The starting design is a 63-residue minibinder of three helices, modelled against a nucleotidyltransferase domain-containing protein from Clostridia. All structures and binding effects described here are computed predictions, and none has been measured.

Target sequence: MRKRYSLIKKKRSVILNKIKDLLAAKKEISFVYVHGSFIDGETFSDIDIAVYLSPMPAGTDSIYYEFALESAIEEQTGYPVDVRIINKAPLSFKFSVLRSGKCILEKDEDLRVAFQERTTSMYYDFAPFREQYLKEVLKL

Starting design: DLERRVRRLVKRAFVENSSPEGFARSIEELRDEIEREFKDDPKLVEKAKKIIEFWAAYFLSLQ

Structure prediction before any mutation:
Amino acid sequence: MRKRYSLIKKKRSVILNKIKDLLAAKKEISFVYVHGSFIDGETFSDIDIAVYLSPMPAGTDSIYYEFALESAIEEQTGYPVDVRIINKAPLSFKFSVLRSGKCILEKDEDLRVAFQERTTSMYYDFAPFREQYLKEVLKL
Amino acid sequence: DLERRVRRLVKRAFVENSSPEGFARSIEELRDEIEREFKDDPKLVEKAKKIIEFWAAYFLSLQ
């Protein structure tokens, strides 16, 4: 059975600051969100972190990068960590992170705002088209 | 959630193996472990196996 943790908001803020300080030293990280139950739940099983990279690693280097960050943050915080590079993540995932996540690090405000605007615009443009298709073709 | 947890396990298997053959063995071990741990919930096992297949194929495709 997966372990769940309970921490008051003040202690979660201390952990967020540790993560922010560690990630701030990484020149390739442009902005960072923390999301999932660590942010909005009474309990959590891990700390979910989304990072935007400039430049983005190619191919399998992106997987090794995620793993290396997870290992470093787990060592500093003592909690399980999931890191995902958000640059080309699925649209619904990007929107979910932007809507319910917390930005803890932003080195390039213009880049983060552009990412948010582009993601939000694409999400709403796709949603009306999908809804119309489902109603007309599938009689929903 | 299940997809994120399974992705992390497959990612670890990928990073910790230097060959496709070693990765394939680690994936089979992961499938077997899930079958043993969750044998009382066959729908969960089937869902986890499909997620394993997806991420294993994806990570291999990046090489």

The binder's first helix makes most of the contact. Its R4, R7 and R8 form salt bridges with target D48, E66 and D46, respectively, while K11 pairs with target E66 and E70. Further along, binder R12, F14 and V15 lie against a target helix bearing T60, I63, Y64 and F67, joined by F59 and L62 from the binder's third helix. Every mutation below is in the binder, and each step is made on, and compared with, the best design so far.

What happens with R7E, K11Y and F59W together?

Binder R7 pairs with target E66, near target R84. K11 bridges to target E66 and E70 and hydrogen-bonds to the V83 backbone, and both K11 and F59 rest on target I63. The step is predicted to be severely damaging and is dropped. No reliable binding arrangement emerges, plausibly because two positive charges facing acidic residues are lost and a repelling one is added. The tryptophan's effect cannot be separated out.

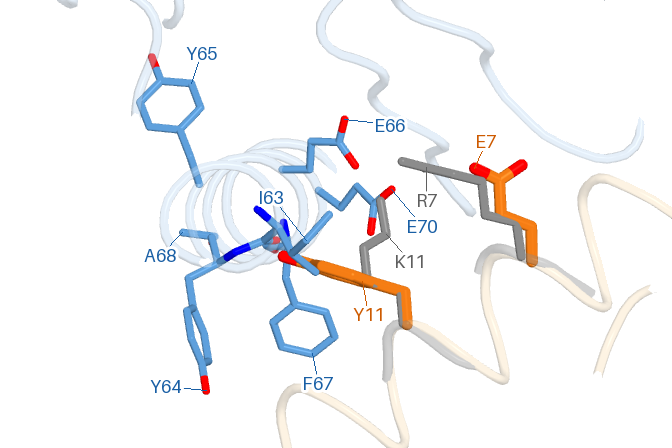
K11Y and R7E are overlaid on the earlier pose near target I63, E66 and E70, with old side chains gray, new ones orange and target residues blue. Here and below, any dashes link polar atoms that lie close in one sampled model; the discussion ignores those that don't recur across predictions.

How does the design respond to R4D, R7L and V15I?

Binder R4 and R7 pair with target D48 and E66, and V15 nestles against target Y64 and F67. This variant underperforms badly in silico and is set aside. Its placement is uncertain, but aspartate would probably repel target D48, and leucine cannot form a salt bridge. The larger isoleucine may also crowd the aromatic rings.

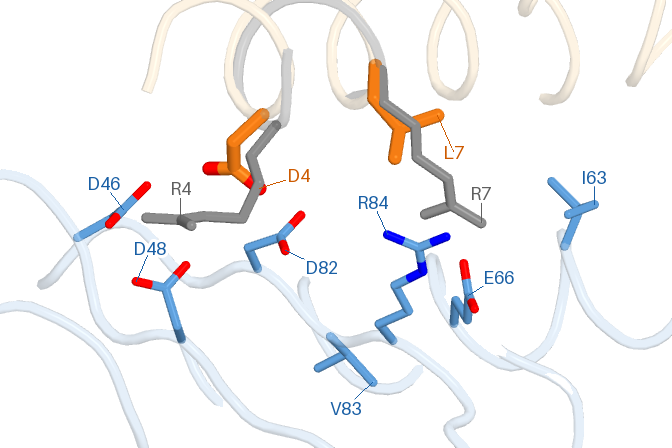
R7L and R4D are laid onto the earlier pose beside target D48, E66 and R84.

What do R5K, R8G and F14L do?

Binder R5 and R8 both lie near the like-charged target R2, with R8 also bridging to target D46, while F14 leans on target T60. The result is far inferior by the score, so the starting design stays. There are no trustworthy new contacts to inspect. Glycine is a reasonable suspect, since it removes a salt bridge and tends to loosen a helix, but either companion could contribute.

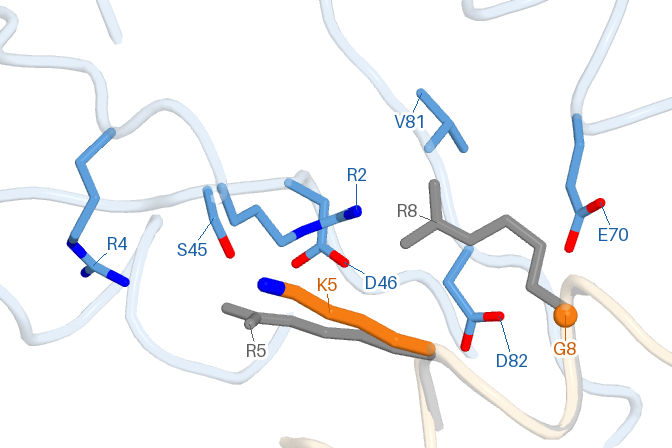
R8G and R5K are superimposed on the earlier pose near target R2, D46 and D82.

What comes of R5Y, P20R and G22A?

Binder R5 lies against target R2, whereas P20 and G22, in the second helix, have no lasting target contact. The combination is predicted to be tolerated, but brings no gain and is not kept. Y5 still rests on target R2, and the other two remain out of contact. Position 5 apparently does not need its charge here, and removing the like-charge pairing shows no net benefit.

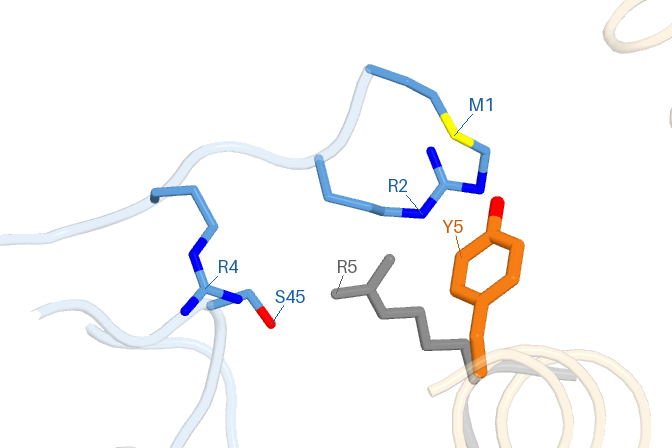
R5Y appears with target M1, R2, R4 and S45.

How do E16L and E53D fare?

Binder E16 only grazes target F67, and E53 makes no steady contact. The modelled interface improves, and both mutations are carried forward. L16 now sits against target F67, and binder Q63 gains a contact with target T60. A nonpolar leucine suits an aromatic ring better than a carboxylate does, which is a likely explanation, although the step does not isolate it from E53D.

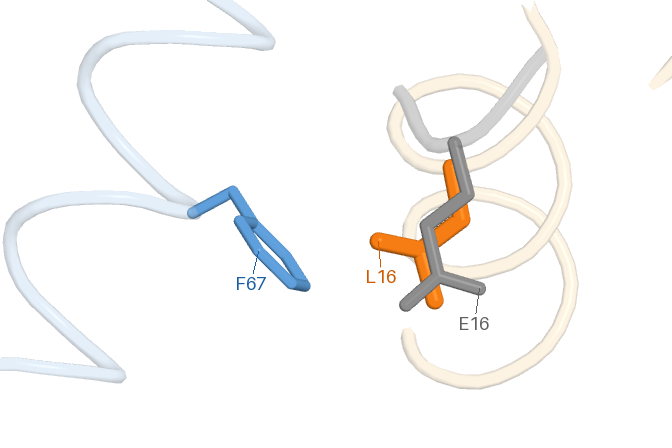
E16L is shown beside target F67.

What about S18P, D32R and I51F?

Binder S18, in the loop after the first helix, has no regular target partner, nor do D32 and I51 in the second and third helices. The variant outperforms the best design so far in silico and replaces it. P18 brushes target Y64, while R32 and F51 stay off the interface. Proline might stiffen the loop, but so faint a contact does little to explain the gain.

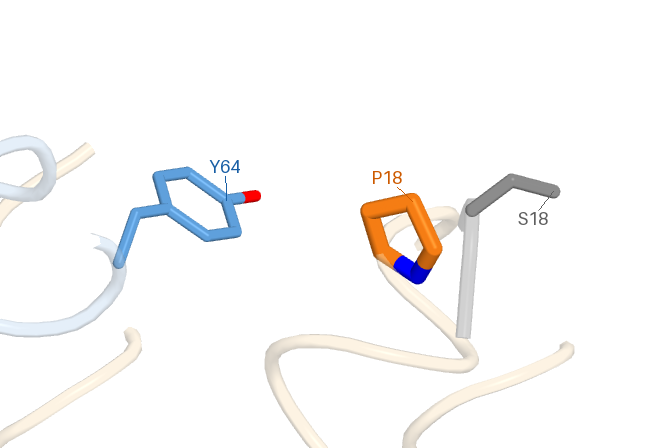
S18P is shown near target Y64.

Where do P20R and K39R lead?

Neither binder P20 nor K39, in the loop after the second helix, keeps in touch with the target. The variant is about level by the score and is not adopted. Neither arginine finds a steady partner, suggesting that added positive charge has little value unless it reaches a suitable target group.

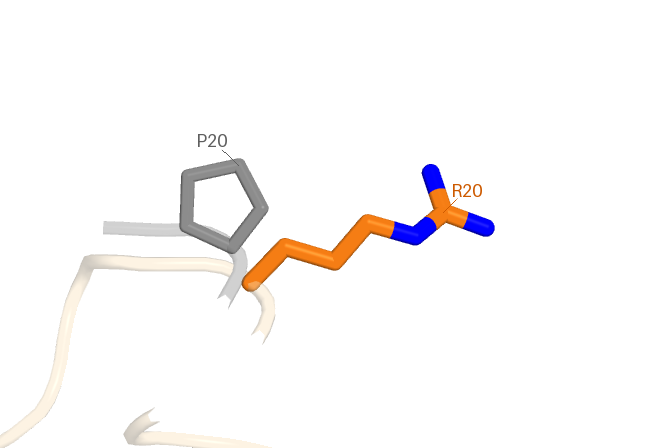
P20R is shown with no target residue close enough to draw.

What is the effect of R7K with R8Q?

Binder R7 pairs with target E66 and lies along R84. In the current model, binder R8 bridges to target E74, hydrogen-bonds to the V81 backbone and touches V81 and D82. The modelled interface deteriorates sharply, and both arginines are retained. The variant cannot be placed with confidence. Glutamine lacks the charge, and lysine lacks arginine's reach and broad hydrogen-bonding group, so either change could be responsible.

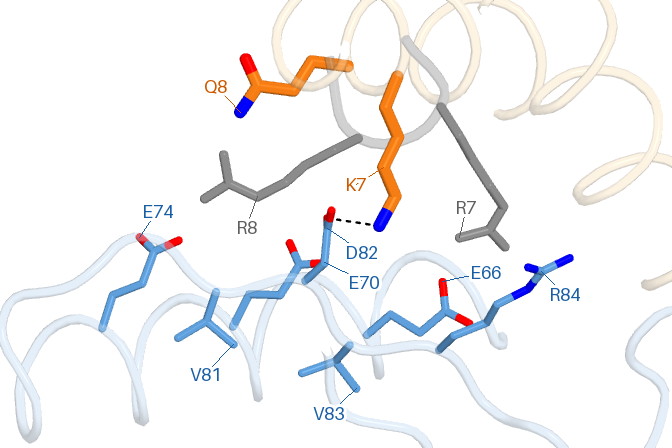
R7K and R8Q appear among target E66, E74, V81, D82 and R84.

How does the pairing of V15A and P18E turn out?

Binder V15 fits against target Y64 and F67, with P18 at the edge of the same tyrosine. These mutations are predicted to be strongly damaging and are discarded. No dependable pose is found. Alanine probably covers too little of the aromatic surface, while glutamate may loosen the loop or bring charge too near that patch.

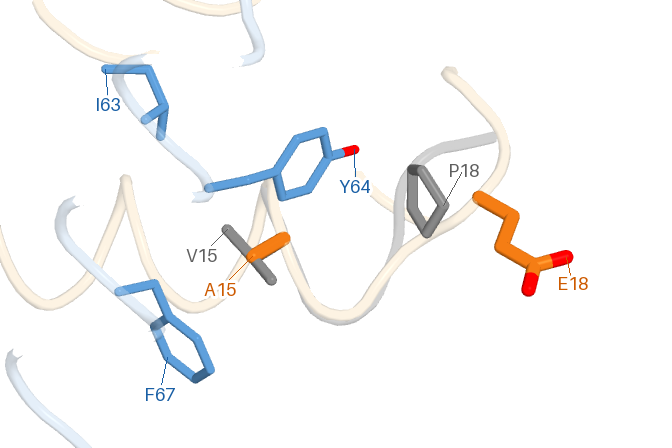
V15A and P18E are overlaid on the earlier pose by target I63, Y64 and F67.

What if the mutations are V15M and L62T?

Binder V15 again starts between target Y64 and F67, and L62 covers target G59, T60 and I63. In silico the variant underperforms by a wide margin, so it is not kept. Its position on the target is unresolved. The long, flexible methionine may fit poorly where compact valine sat, and the smaller, polar threonine would offer less hydrophobic surface than leucine.

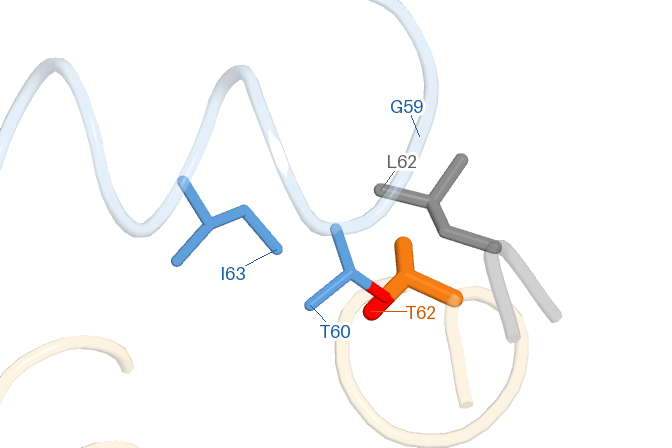
L62T is shown with target G59, T60 and I63.

What follows from R7K combined with E37D?

Binder R7 contacts target E66 and R84, and E37, in the second helix, hydrogen-bonds to the backbone of target M1 in this model. By the score the pair is greatly inferior, and it is rejected. The complex has no convincing arrangement even though both charges are preserved, so side-chain length and shape seem to matter. R7K has now featured in two large losses, though never alone.

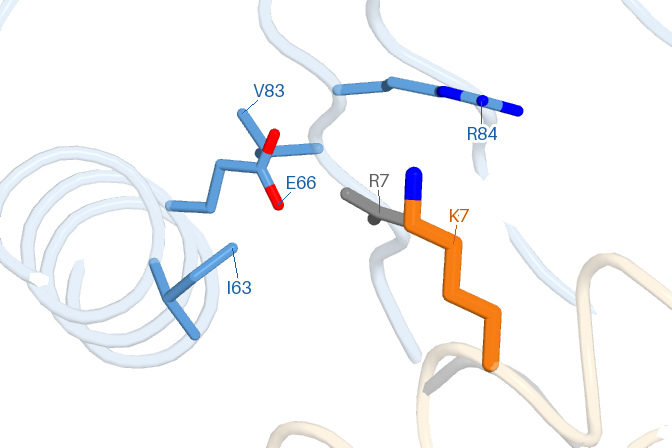
R7K is laid onto the earlier pose near target I63, E66, V83 and R84.

How do L30A and Y58E affect the design?

Binder L30, in the second helix, and Y58, in the third, have no persistent target contacts. The step is predicted to be advantageous, and both mutations join the best design so far. Neither new residue engages the target, but binder R8 regains a salt bridge with target D46. A small shift in helix packing could be involved, though the contacts do not establish a cause.

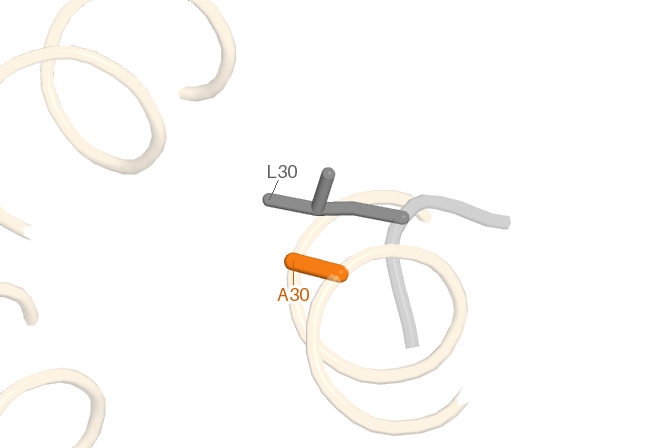
L30A is shown without any target residue in drawing range.

What results from R5Y alongside Q63Y?

Binder R5 touches target R2, and the terminal Q63 rests on target T60. The modelled interface deteriorates drastically, and neither mutation is kept. The new contacts cannot be read reliably. Because R5Y is tolerated in an earlier combination, suspicion falls on a bulky ring at binder position 63, although the surrounding design has changed since then.

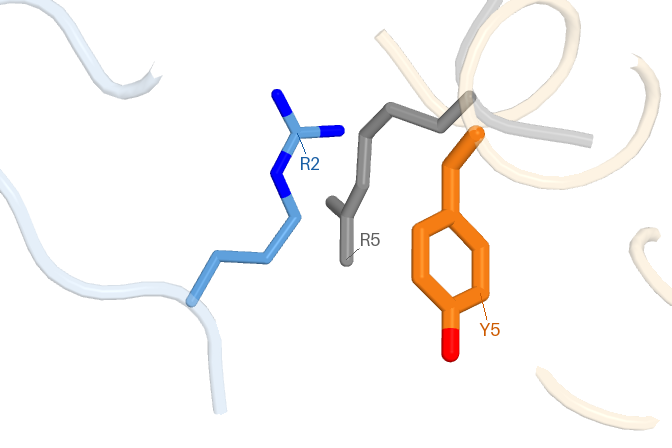
R5Y is shown next to target R2.

What do R7A and L62E bring?

Binder R7 holds its salt bridge to target E66, while L62 lies over target G59, T60 and I63. The variant heavily underperforms in silico and is dropped. It settles into no credible pose. Both parts of the interface probably suffer, as alanine removes a charge pair and glutamate puts a charge against a largely nonpolar patch.

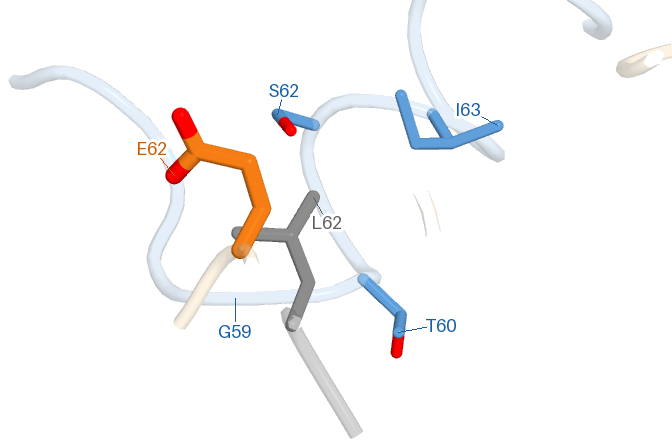
L62E is superimposed on the earlier pose by target G59, T60, S62 and I63.

How does the design take I34M and F54G?

Binder I34 and F54 belong to the second and third helices, and neither holds a target contact. The variant is superior by the score and becomes the best design so far. M34 and G54 also stay out of the interface, so the contacts leave this gain unexplained. Glycine usually destabilizes helices, which makes the result a poor basis for a general rule.

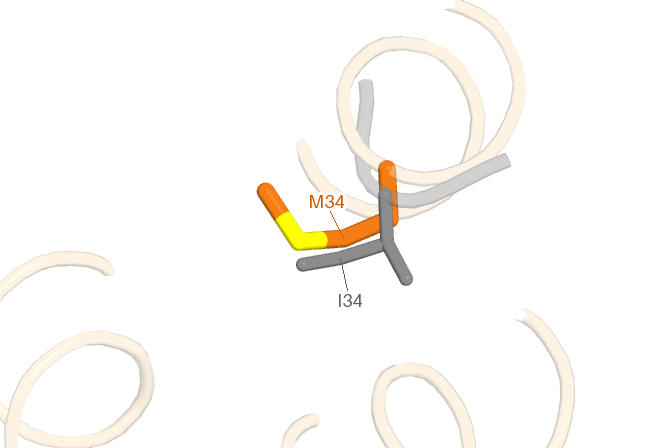
I34M is shown with no target residue near enough to include.

What is the outcome of D1S and K43A?

Binder D1, at the start of the chain, and K43, in the third helix, lack steady target partners. The mutations are predicted to be tolerated, without an advantage, and are not carried forward. Their replacements form no lasting contacts either, so these two charges appear dispensable.

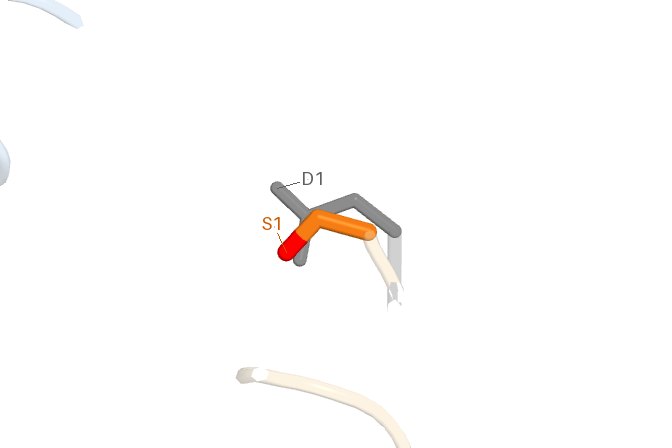
D1S is shown with no target residue close by.

And what of A24G with K39R?

Binder A24, in the second helix, and the loop residue K39 both sit outside the interface. The variant performs about equally in silico, leaving the best design so far unchanged. G24 and R39 gain no stable target contacts, which probably explains the indifference and agrees with the earlier step containing K39R.

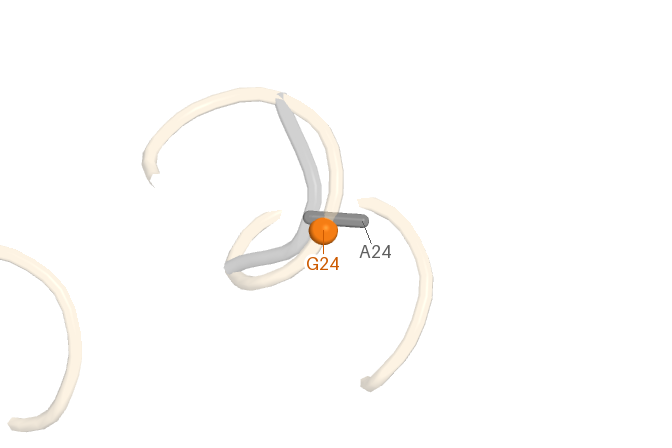
A24G is shown without target residues, as none is near enough.

What happens when D1S is paired with V6A?

Neither binder D1 nor V6 makes sustained contact with the target, although V6 belongs to the first helix. The modelled interface holds roughly steady, and the pair is not adopted. S1 and A6 likewise have no regular partner. Even on the main binding helix, a side chain's importance seems to depend on which way it faces.

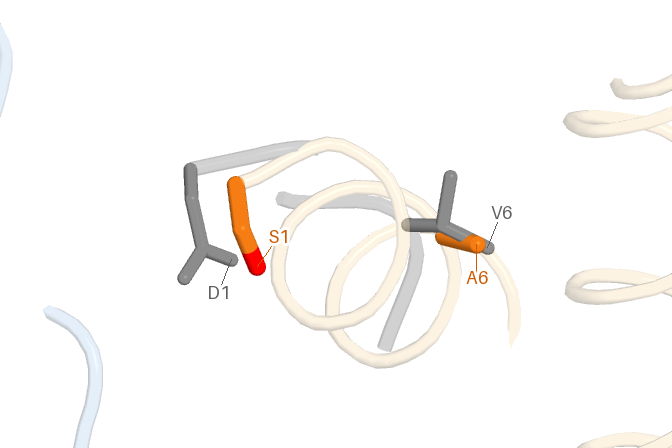
D1S and V6A are shown with no target residue within drawing distance.

Which design is best overall?

It carries E16L, S18P, L30A, D32R, I34M, I51F, E53D, F54G and Y58E. It is far superior to the starting design by the score, and its interface is predicted with confidence.

Final design: DLERRVRRLVKRAFVLNPSPEGFARSIEEARREMEREFKDDPKLVEKAKKFIDGWAAEFLSLQ

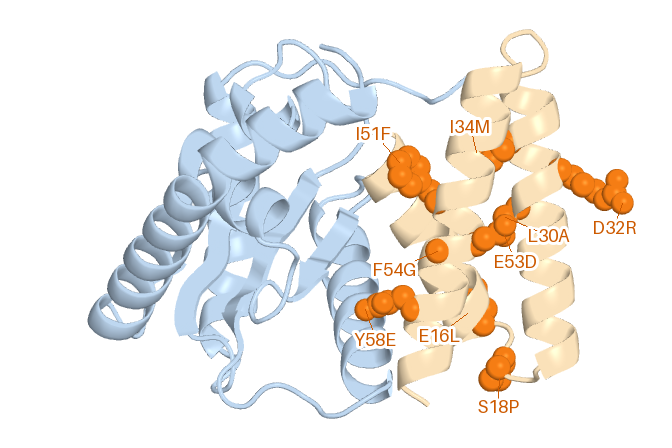
The whole final complex shows the target in pale blue and the binder in pale orange, with side chains that differ from the start as orange spheres.

What does this target want from a binder?

The predictions favor a helix that presents long, positive side chains to the target's acidic groups and exposed backbone. In the final model, binder R4 pairs with target D48, R7 with target E66, and R8 with target E74 and the V81 backbone. Binder K11 reaches target E66, E70, D82 and the V83 backbone.

They also favor close, mostly nonpolar cover for the neighboring surface: a compact V15 against target Y64 and F67, L16 and R12 on target F67, F14 and Q63 on target T60, and F59 and L62 on target I63. Positions outside the interface allow more freedom, and some combinations there bring computed gains without a clear explanation.

The predictions argue against removing or reversing the positive charges at binder positions 4, 7, 8 and 11, and even lysine is a doubtful substitute for R7. They also discourage resizing binder V15, making L62 polar or charged, and putting a large ring at position 63. Because every step combines mutations, these cautions are firmest for positions 7, 15 and 62, where several different combinations all produce large predicted losses.